# Minibinder design review: PAI 1

The target is protease synthase and sporulation negative regulatory protein PAI 1, from Vibrionaceae.

Target sequence: MVNIRLAKSSDLPVLEQMMYELHNEHHVACPQHFKSAEAVMEEKRIADYLESPEGLVFVALCDHCCIGFVSGHFADLVSSVSKTVLMGSIDEFYVLSSYRGQGVGSQLFQRIEKEFEDYGVQQVFVEVWDFNQSAVKLYQKLGFSHHIHCLRKGIR

Starting binder sequence: MLSSKELRKRVLKEVKEGFKDVKTLEELSRYLRFFIRRFIGPDKLTENEYIMLFYKALVQATGSDMSEDEFAKLFREALEEYKRRSR

Predicted starting complex, target first:
């Protein structure tokens, strides 16, 4: 029913539309903080993930239509105080609103997690905006725990 | 000696260019043997790193519908052949 595969170059138009929708949701949720989707799209290109050796994009298909995607990448986590480790990062994660709550997100995560595991990734990271509590709950169910808290205070 | 990051970039670029005209499994196997010989070596990338890069190259170059599991089987077959010849 839902099929997950590595993104192709022919997927770029639909991926760009989903990137737009994702960042528009962020902008609408907190316009004081997030750039417009148009501004984000000028600097964040999903095409770069397809071209990067460390970049990963998987698409979810239902009846040959793309209904969601996940993007991520590998990196060496270098620290002045700890050993270098190979880490995976989940960067964008989006499912069309009409397909949410049907396990599509979990299937996308399982697919990129498998790739991280096969590559030998030691830890997987994801950054979730505080307003997106449903994503926080999903990732906790998938086995993530809090790692770093980024707190802010306005100066008036 | 190339860093791992530079080697990954080179592998993806060269293998993608080589895969552009692949139409059949026989052709894919021929290109796999060529690129395995060229890039596989001690102290370089892991087997799974090569599989991911070569697979990504195939999908990007041809739009292949082959699953990664199917591709990995072909890659490992070619790699075993390479290892036997290297004894």
């Amino acid at each position: 029913m839902v099929n997950i595969r590595l993104a192709k170059s022919s997927d770029l138009p639909v991926l760009e539309q989903m990137m737009y929708e994702l960042h528009n949701e962020h902008h609408v949720a907190c316009p004081q903080h997030f750039k417009s989707a148009e501004a984000v799209m000028e600097e964040k290109r999903i095409a770069d993930y397809l071209e990067s050796p460390e970049g990963l994009v998987f698409v979810a298909l239902c009846d040959h239509c793309c209904i969601g995607f996940v993007s991520g990448h590998f990196a060496d986590l270098v620290s002045s105080v700890s050993k270098t480790v190979l880490m995976g990062s989940i960067d964008e994660f989006y499912v069309l609103s009409s397909y949410r709550g049907q396990g599509v997100g979990s299937q996308l995560f399982q697919r990129i997690e498998k790739e991280f595991e096969d590559y030998g990734v030691q830890q997987v990271f994801v950054e979730v905006w505080d307003f997106n509590q449903s994503a926080v709950k999903l990732y906790q169910k998938l086995g993530f725990s809090h790692h770093i808290h980024c707190l802010r205070k306005g100066i008036r | 000696m190339l860093s791992s990051k530079e080697l990954r970039k080179r592998v993806l670029k060269e293998v993608k260019e080589g895969f552009k005209d692949v139409k059949t499994l026989e052709e894919l196997s021929r290109y796999l043997r060529f690129f395995i010989r060229r890039f596989i070596g001690p102290d370089k990338l892991t087997e799974n790193e090569y599989i991911m890069l070569f697979y990504k190259a195939l999908v990007q170059a041809t739009g292949s519908d082959m699953s990664e599991d199917e591709f990995a089987k072909l890659f490992r077959e070619a790699l075993e052949e390479y290892k036997r010849r290297s004894r």

All structures and binding changes here are computed predictions, not measurements.

1. The first variant is L12→S/K56→R. In the starting baseline, binder L12 rests on target P53, while binder K56 lies against target L6 and L50 and hydrogen-bonds to the target backbone at Y49, S52 and G55. The pair greatly weakens predicted binding. No reliable pose emerges, so contacts cannot show which swap is responsible.

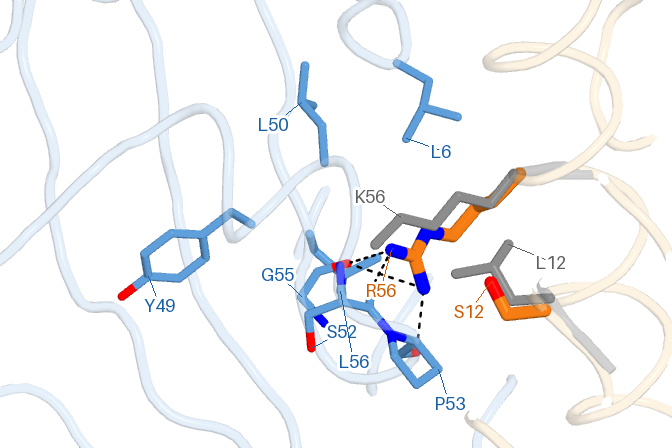
Binder swaps L12→S/K56→R near target L6, Y49, L50, S52, P53 and G55, with old side chains gray, new ones orange and target residues blue. The close-ups each come from a single predicted structure, whose polar contacts are dashed; the text goes by what most predictions agree on, which may be fewer bonds.

2. K5→E/Q60→E changes a lysine that only grazes target E54 and a glutamine that hydrogen-bonds to the backbone of target L50. In the model, this appears to compromise binding severely. The binder cannot be placed with confidence; repulsion between the new glutamates and target E51 and E54 is one possible cause.

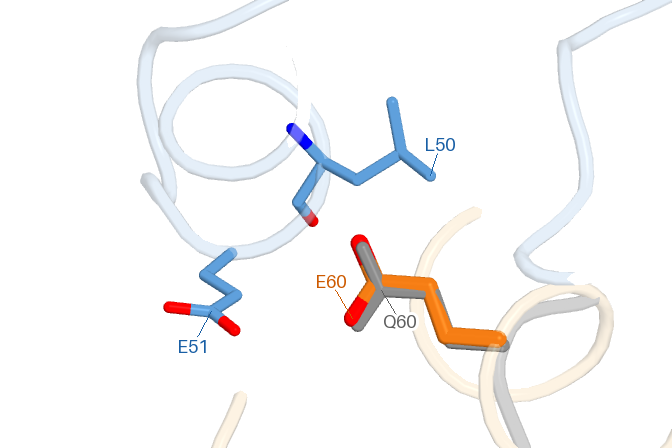
Binder swap Q60→E beside target L50 and E51, with the variant overlaid on the earlier pose.

3. R8→H/L12→F alters two binder residues touching target P53, the arginine also forming a salt bridge with target E54. Set against the baseline, its predicted binding is about the same, and it is not adopted. Both new rings meet target P53; the histidine hydrogen-bonds to target Y119 and the phenylalanine reaches target E51. These additions may offset the lost salt bridge.

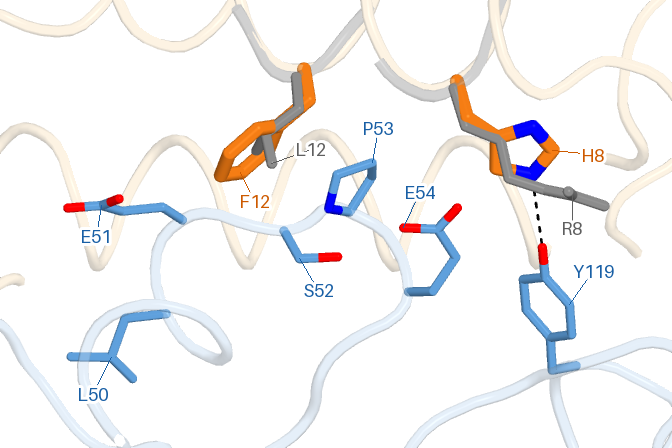
Binder swaps R8→H/L12→F around target E51, P53, E54 and Y119.

4. Q60→L/E68→R replaces the glutamine bonded to the backbone of target L50 and a glutamate that pairs with target R111 but sits near target E115. Predicted affinity improves, and this becomes the baseline. Binder L60 lies against target L50, and binder R68 bridges to target E115 and D118, though close to the positive target R111. Binder K16 also gains a salt bridge with target E51. Better charge matching and nonpolar contact could both contribute.

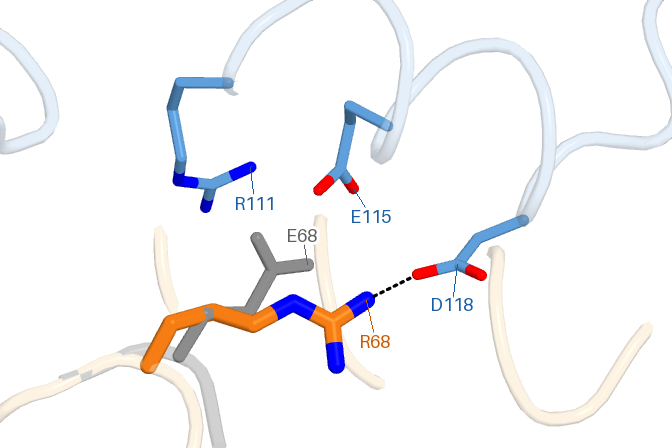
Binder swap E68→R among target R111, E115 and D118.

5. L60→K/R68→K puts lysines in place of the leucine on target L50 and the arginine paired with target E115 and D118. The result is a predicted affinity loss. Binder K68 keeps both bridges, while binder K60 turns to target S9 and E51 for a hydrogen bond and a salt bridge. Binder K56 loses its contact with target L50 and its backbone bonds to target Y49 and L50, which may cost more than the new polar contacts return.

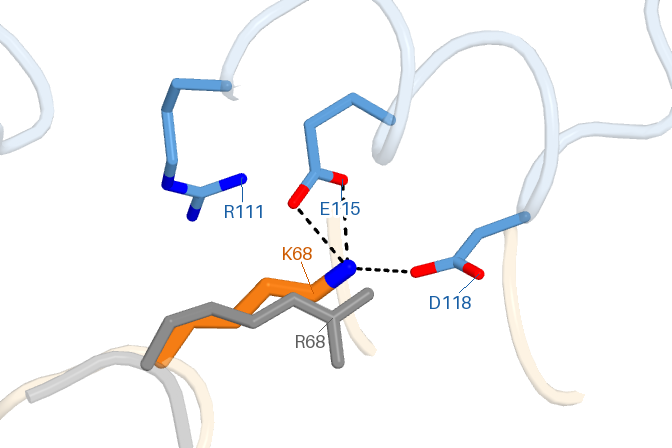
Binder swap R68→K near target R111, E115 and D118.

6. S3→T changes a binder loop residue that has no lasting contact with the target. Predicted binding holds steady, and the baseline stays. Threonine finds no steady partner either, which probably explains the result. Elsewhere, the bridge from binder R68 to target D118 drops out at no evident cost.

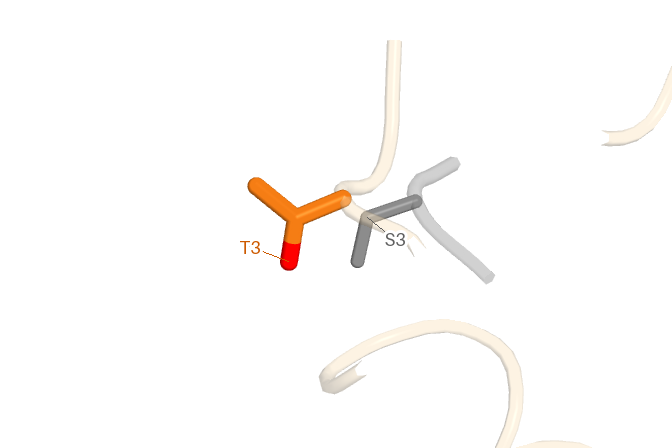
Binder swap S3→T, with no target residue near enough to draw.

7. L12→Q/G63→E replaces the leucine on target P53 and a loop glycine whose backbone hydrogen-bonds to target K8. The swaps sharply weaken modelled binding. With no dependable pose, the cause is uncertain: glutamine may suit the proline ring poorly, or the loop may need glycine's backbone freedom.

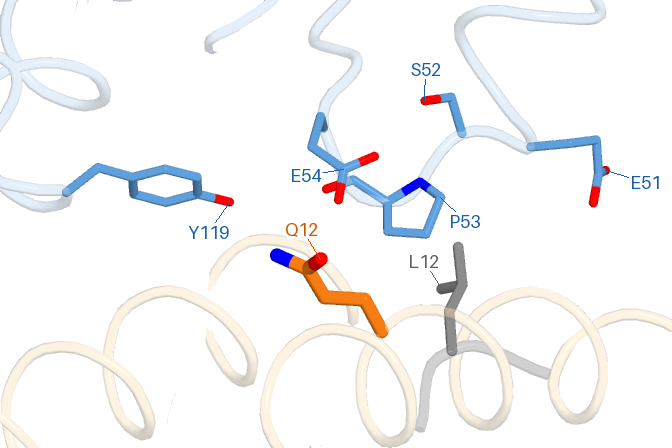
Binder swap L12→Q near target E51, P53 and E54, with the variant overlaid on the earlier pose.

8. M52→W/K56→R enlarges two residues in the binder's third helix: the methionine touching target E115, and the lysine that contacts target L6 and L50 and bonds to the nearby backbone. In the model, this appears to compromise binding. Binder W52 spreads across target L6, L56, F74, E115 and Y119; binder R56 keeps the backbone bonds but no longer nestles against target L50. Either larger side chain may crowd the site, despite the tryptophan's broader contact.

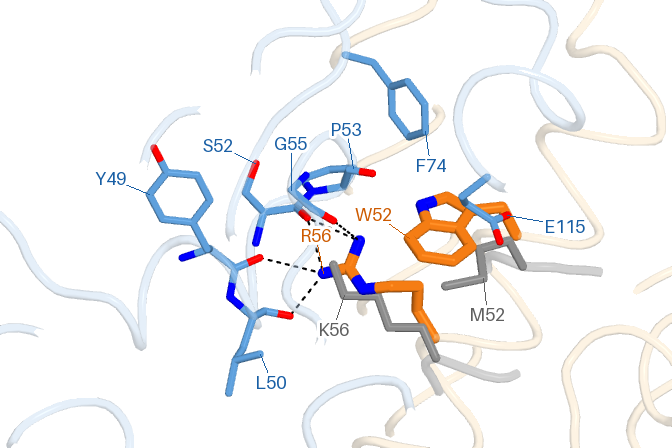
Binder swaps M52→W/K56→R near target Y49, L50, G55, F74 and E115.

9. M52→F changes only the methionine beside target E115. Compared with the baseline, its predicted binding is superior, and the swap carries forward. Binder F52 keeps that contact and adds target L56, F74 and Y119, while binder N48 also settles against target Y119. A rigid phenyl ring probably fills this largely nonpolar patch better than flexible methionine.

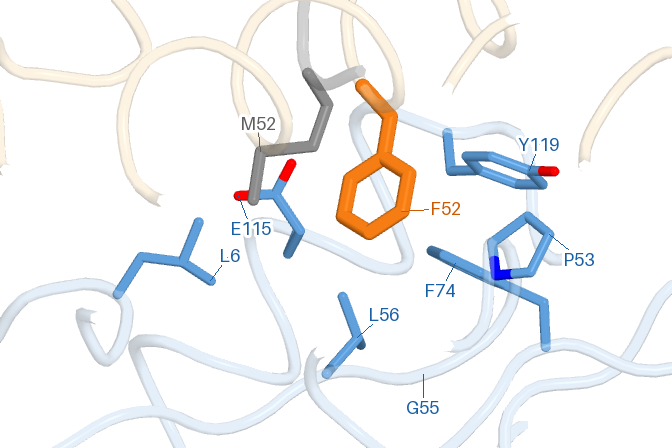
Binder swap M52→F among target L56, F74, E115 and Y119.

10. E49→I/D69→G removes two binder acids. The glutamate touches and hydrogen-bonds to target Y119; the aspartate pairs with target K114 near target D118. Predicted affinity is greatly reduced. The pose shifts, with binder I49 meeting target E54 and the backbone of binder G69 bonding to target D118. Binder N48 and I51 gain contacts, but binder R8 and L12 leave target P53. One or both acids may help hold the binder in register.

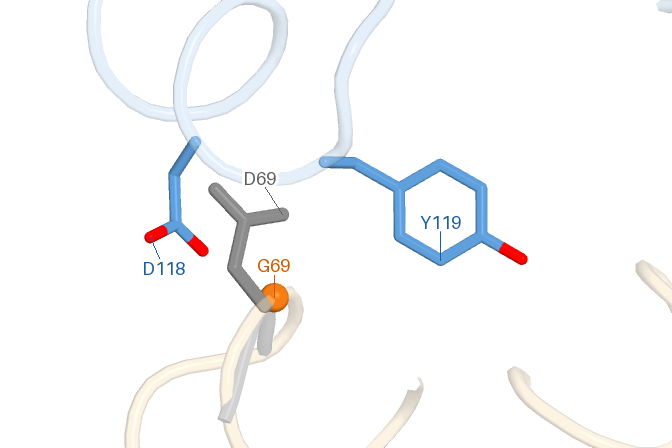
Binder swap D69→G near target D118 and Y119, with the old binder overlaid on the new pose.

11. R68→K, now alone, replaces an arginine that currently bridges to target E115 and leans on target D118. The prediction is parity in affinity, so arginine stays. Lysine bridges to both acids, suggesting that positive charge matters more than shape here. It also points to L60→K as the likelier source of the loss in variant 5.

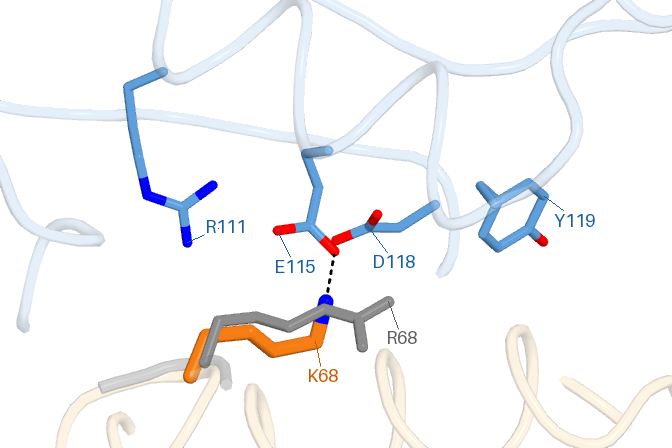
Binder swap R68→K beside target R111, E115, D118 and Y119.

12. L12→N/L60→F exchanges the binder leucines resting on target P53 and L50, respectively. Expected binding deteriorates badly. Both replacements keep those partners; binder N12 adds a bond to the backbone of target E51, and binder F60 touches target E51 and bonds through its own backbone to target S9. However, binder K56 loses its bond to target L50, and binder N48 slips off target Y119. Polarity at binder position 12 or bulk at 60 could be responsible.

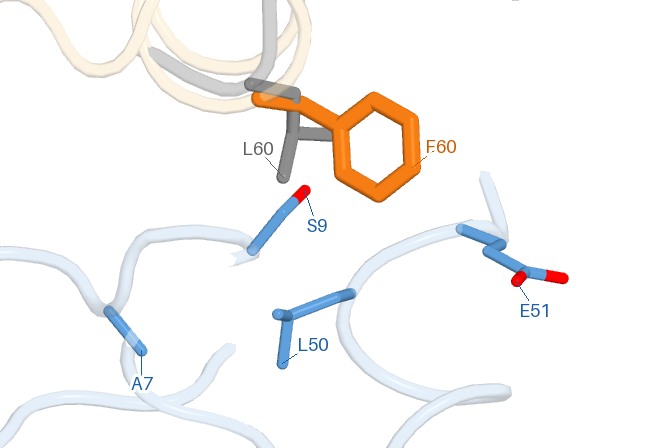
Binder swap L60→F near target A7, S9, L50 and E51.

13. S4→P/Y55→W changes a serine at the start of the binder's first helix, with no stable target contact, and a tyrosine lying on target L6. The pair improves predicted binding and joins the baseline. Binder W55 still meets target L6, binder P4 has no steady partner, and binder R8 gains contact with target E54. These contacts explain little; the larger ring may cover the leucine better, or proline may stabilize the start of the helix.

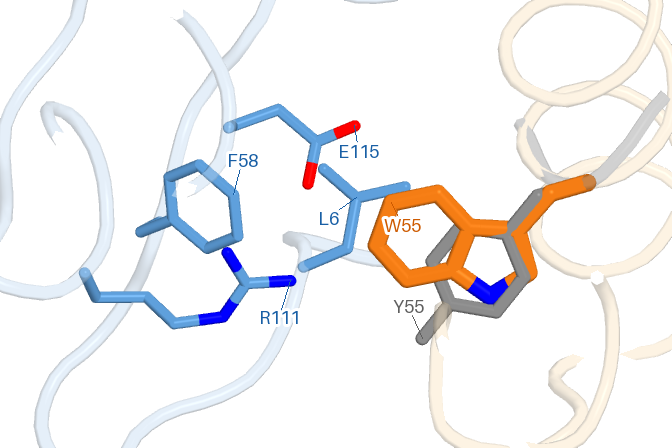
Binder swap Y55→W near target L6, F58, R111 and E115.

14. L53→I reshapes another binder leucine that touches target P53. It has no appreciable effect on computed binding, and leucine is retained. Isoleucine makes the same contact, so either nonpolar shape seems to serve.

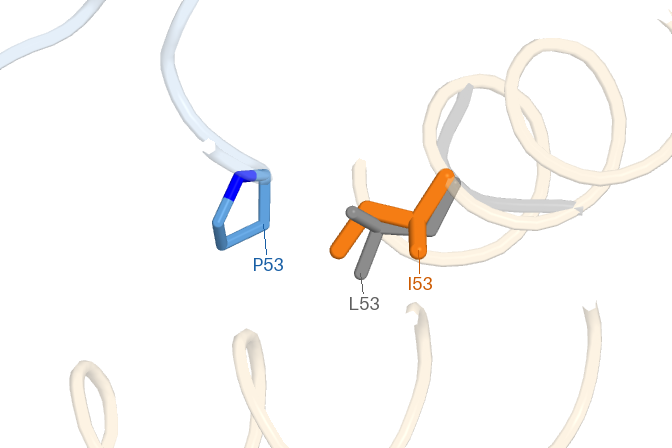
Binder swap L53→I beside target P53.

15. R8→F/L60→I replaces the arginine that lies across target P53 and bridges to target E54, along with the leucine on target L50. In the model, binding appears to suffer heavily. Binder F8 contacts target E51, S52 and P53, while binder I60 stays on target L50 and adds a backbone bond to target S9. The salt bridge is gone, binder L12 leaves target P53, and binder E49 loses its bond to target Y119. Variant 3 tolerated losing that bridge, so the wider disturbance is the likelier cause.

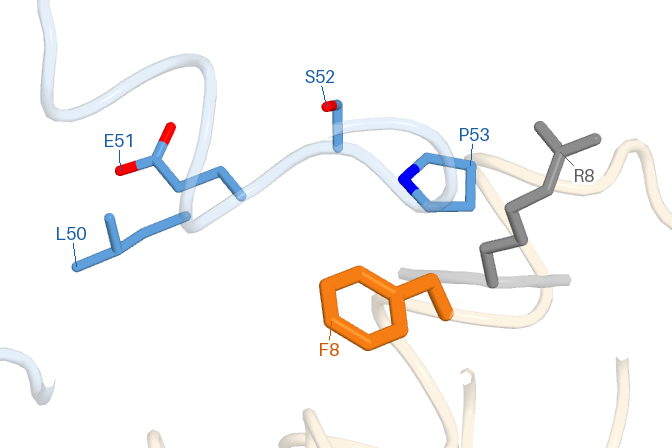
Binder swap R8→F near target L50, E51, S52 and P53, with the old binder overlaid on the new pose.

The best design is variant 13, carrying S4→P/M52→F/Y55→W/Q60→L/E68→R. Its predicted binding is far better than the starting design's, and its interface is modelled with confidence.

Final binder sequence: MLSPKELRKRVLKEVKEGFKDVKTLEELSRYLRFFIRRFIGPDKLTENEYIFLFWKALVLATGSDMSRDEFAKLFREALEEYKRRSR

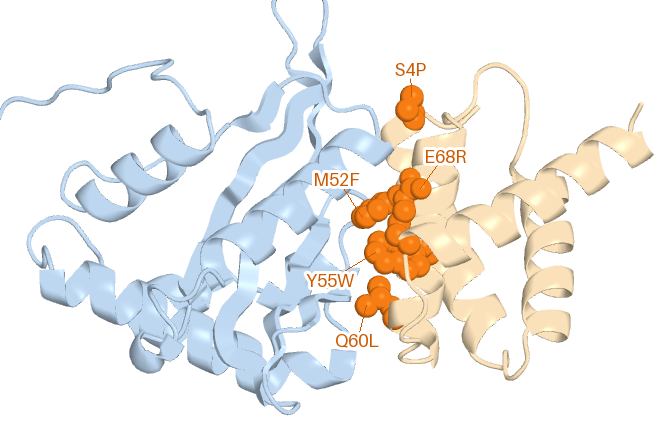
The whole final complex, with the target pale blue, the binder pale orange and side chains that differ from the start as orange spheres.

The predictions favor an interface centered on the binder's third helix. The clearest preference is phenylalanine at binder position 52, facing target L56, F74, E115 and Y119. Binder W55 on target L6 and binder L60 on target L50 also belong to the favored set, though each arrived with another swap. Binder position 53 accepts leucine or isoleucine. Among these nonpolar residues, binder K56 bonds to the target backbone at Y49, L50, S52 and G55, while binder N48 and E49 engage target D118 and Y119.

Around that center, the predictions favor arginine or lysine at binder position 68, opposite target E115 and D118, and a nonpolar residue at binder position 12, over target P53. The best design also keeps salt bridges from binder R8, D65 and D69 to target E54, K8 and K114, respectively.

The cautions all come from paired swaps, so individual blame is tentative. On the binder, the predictions argue against polar residues at 12, charged residues at 60, tryptophan at 52 together with arginine at 56, and removing both E49 and D69. Glutamate at 5 or 63, phenylalanine at 8 or 60, and isoleucine at 60 appear only in variants with much weaker predicted binding. Overall, the predictions favor preserving the fit around target L50 and P53 over adding contacts that disturb it.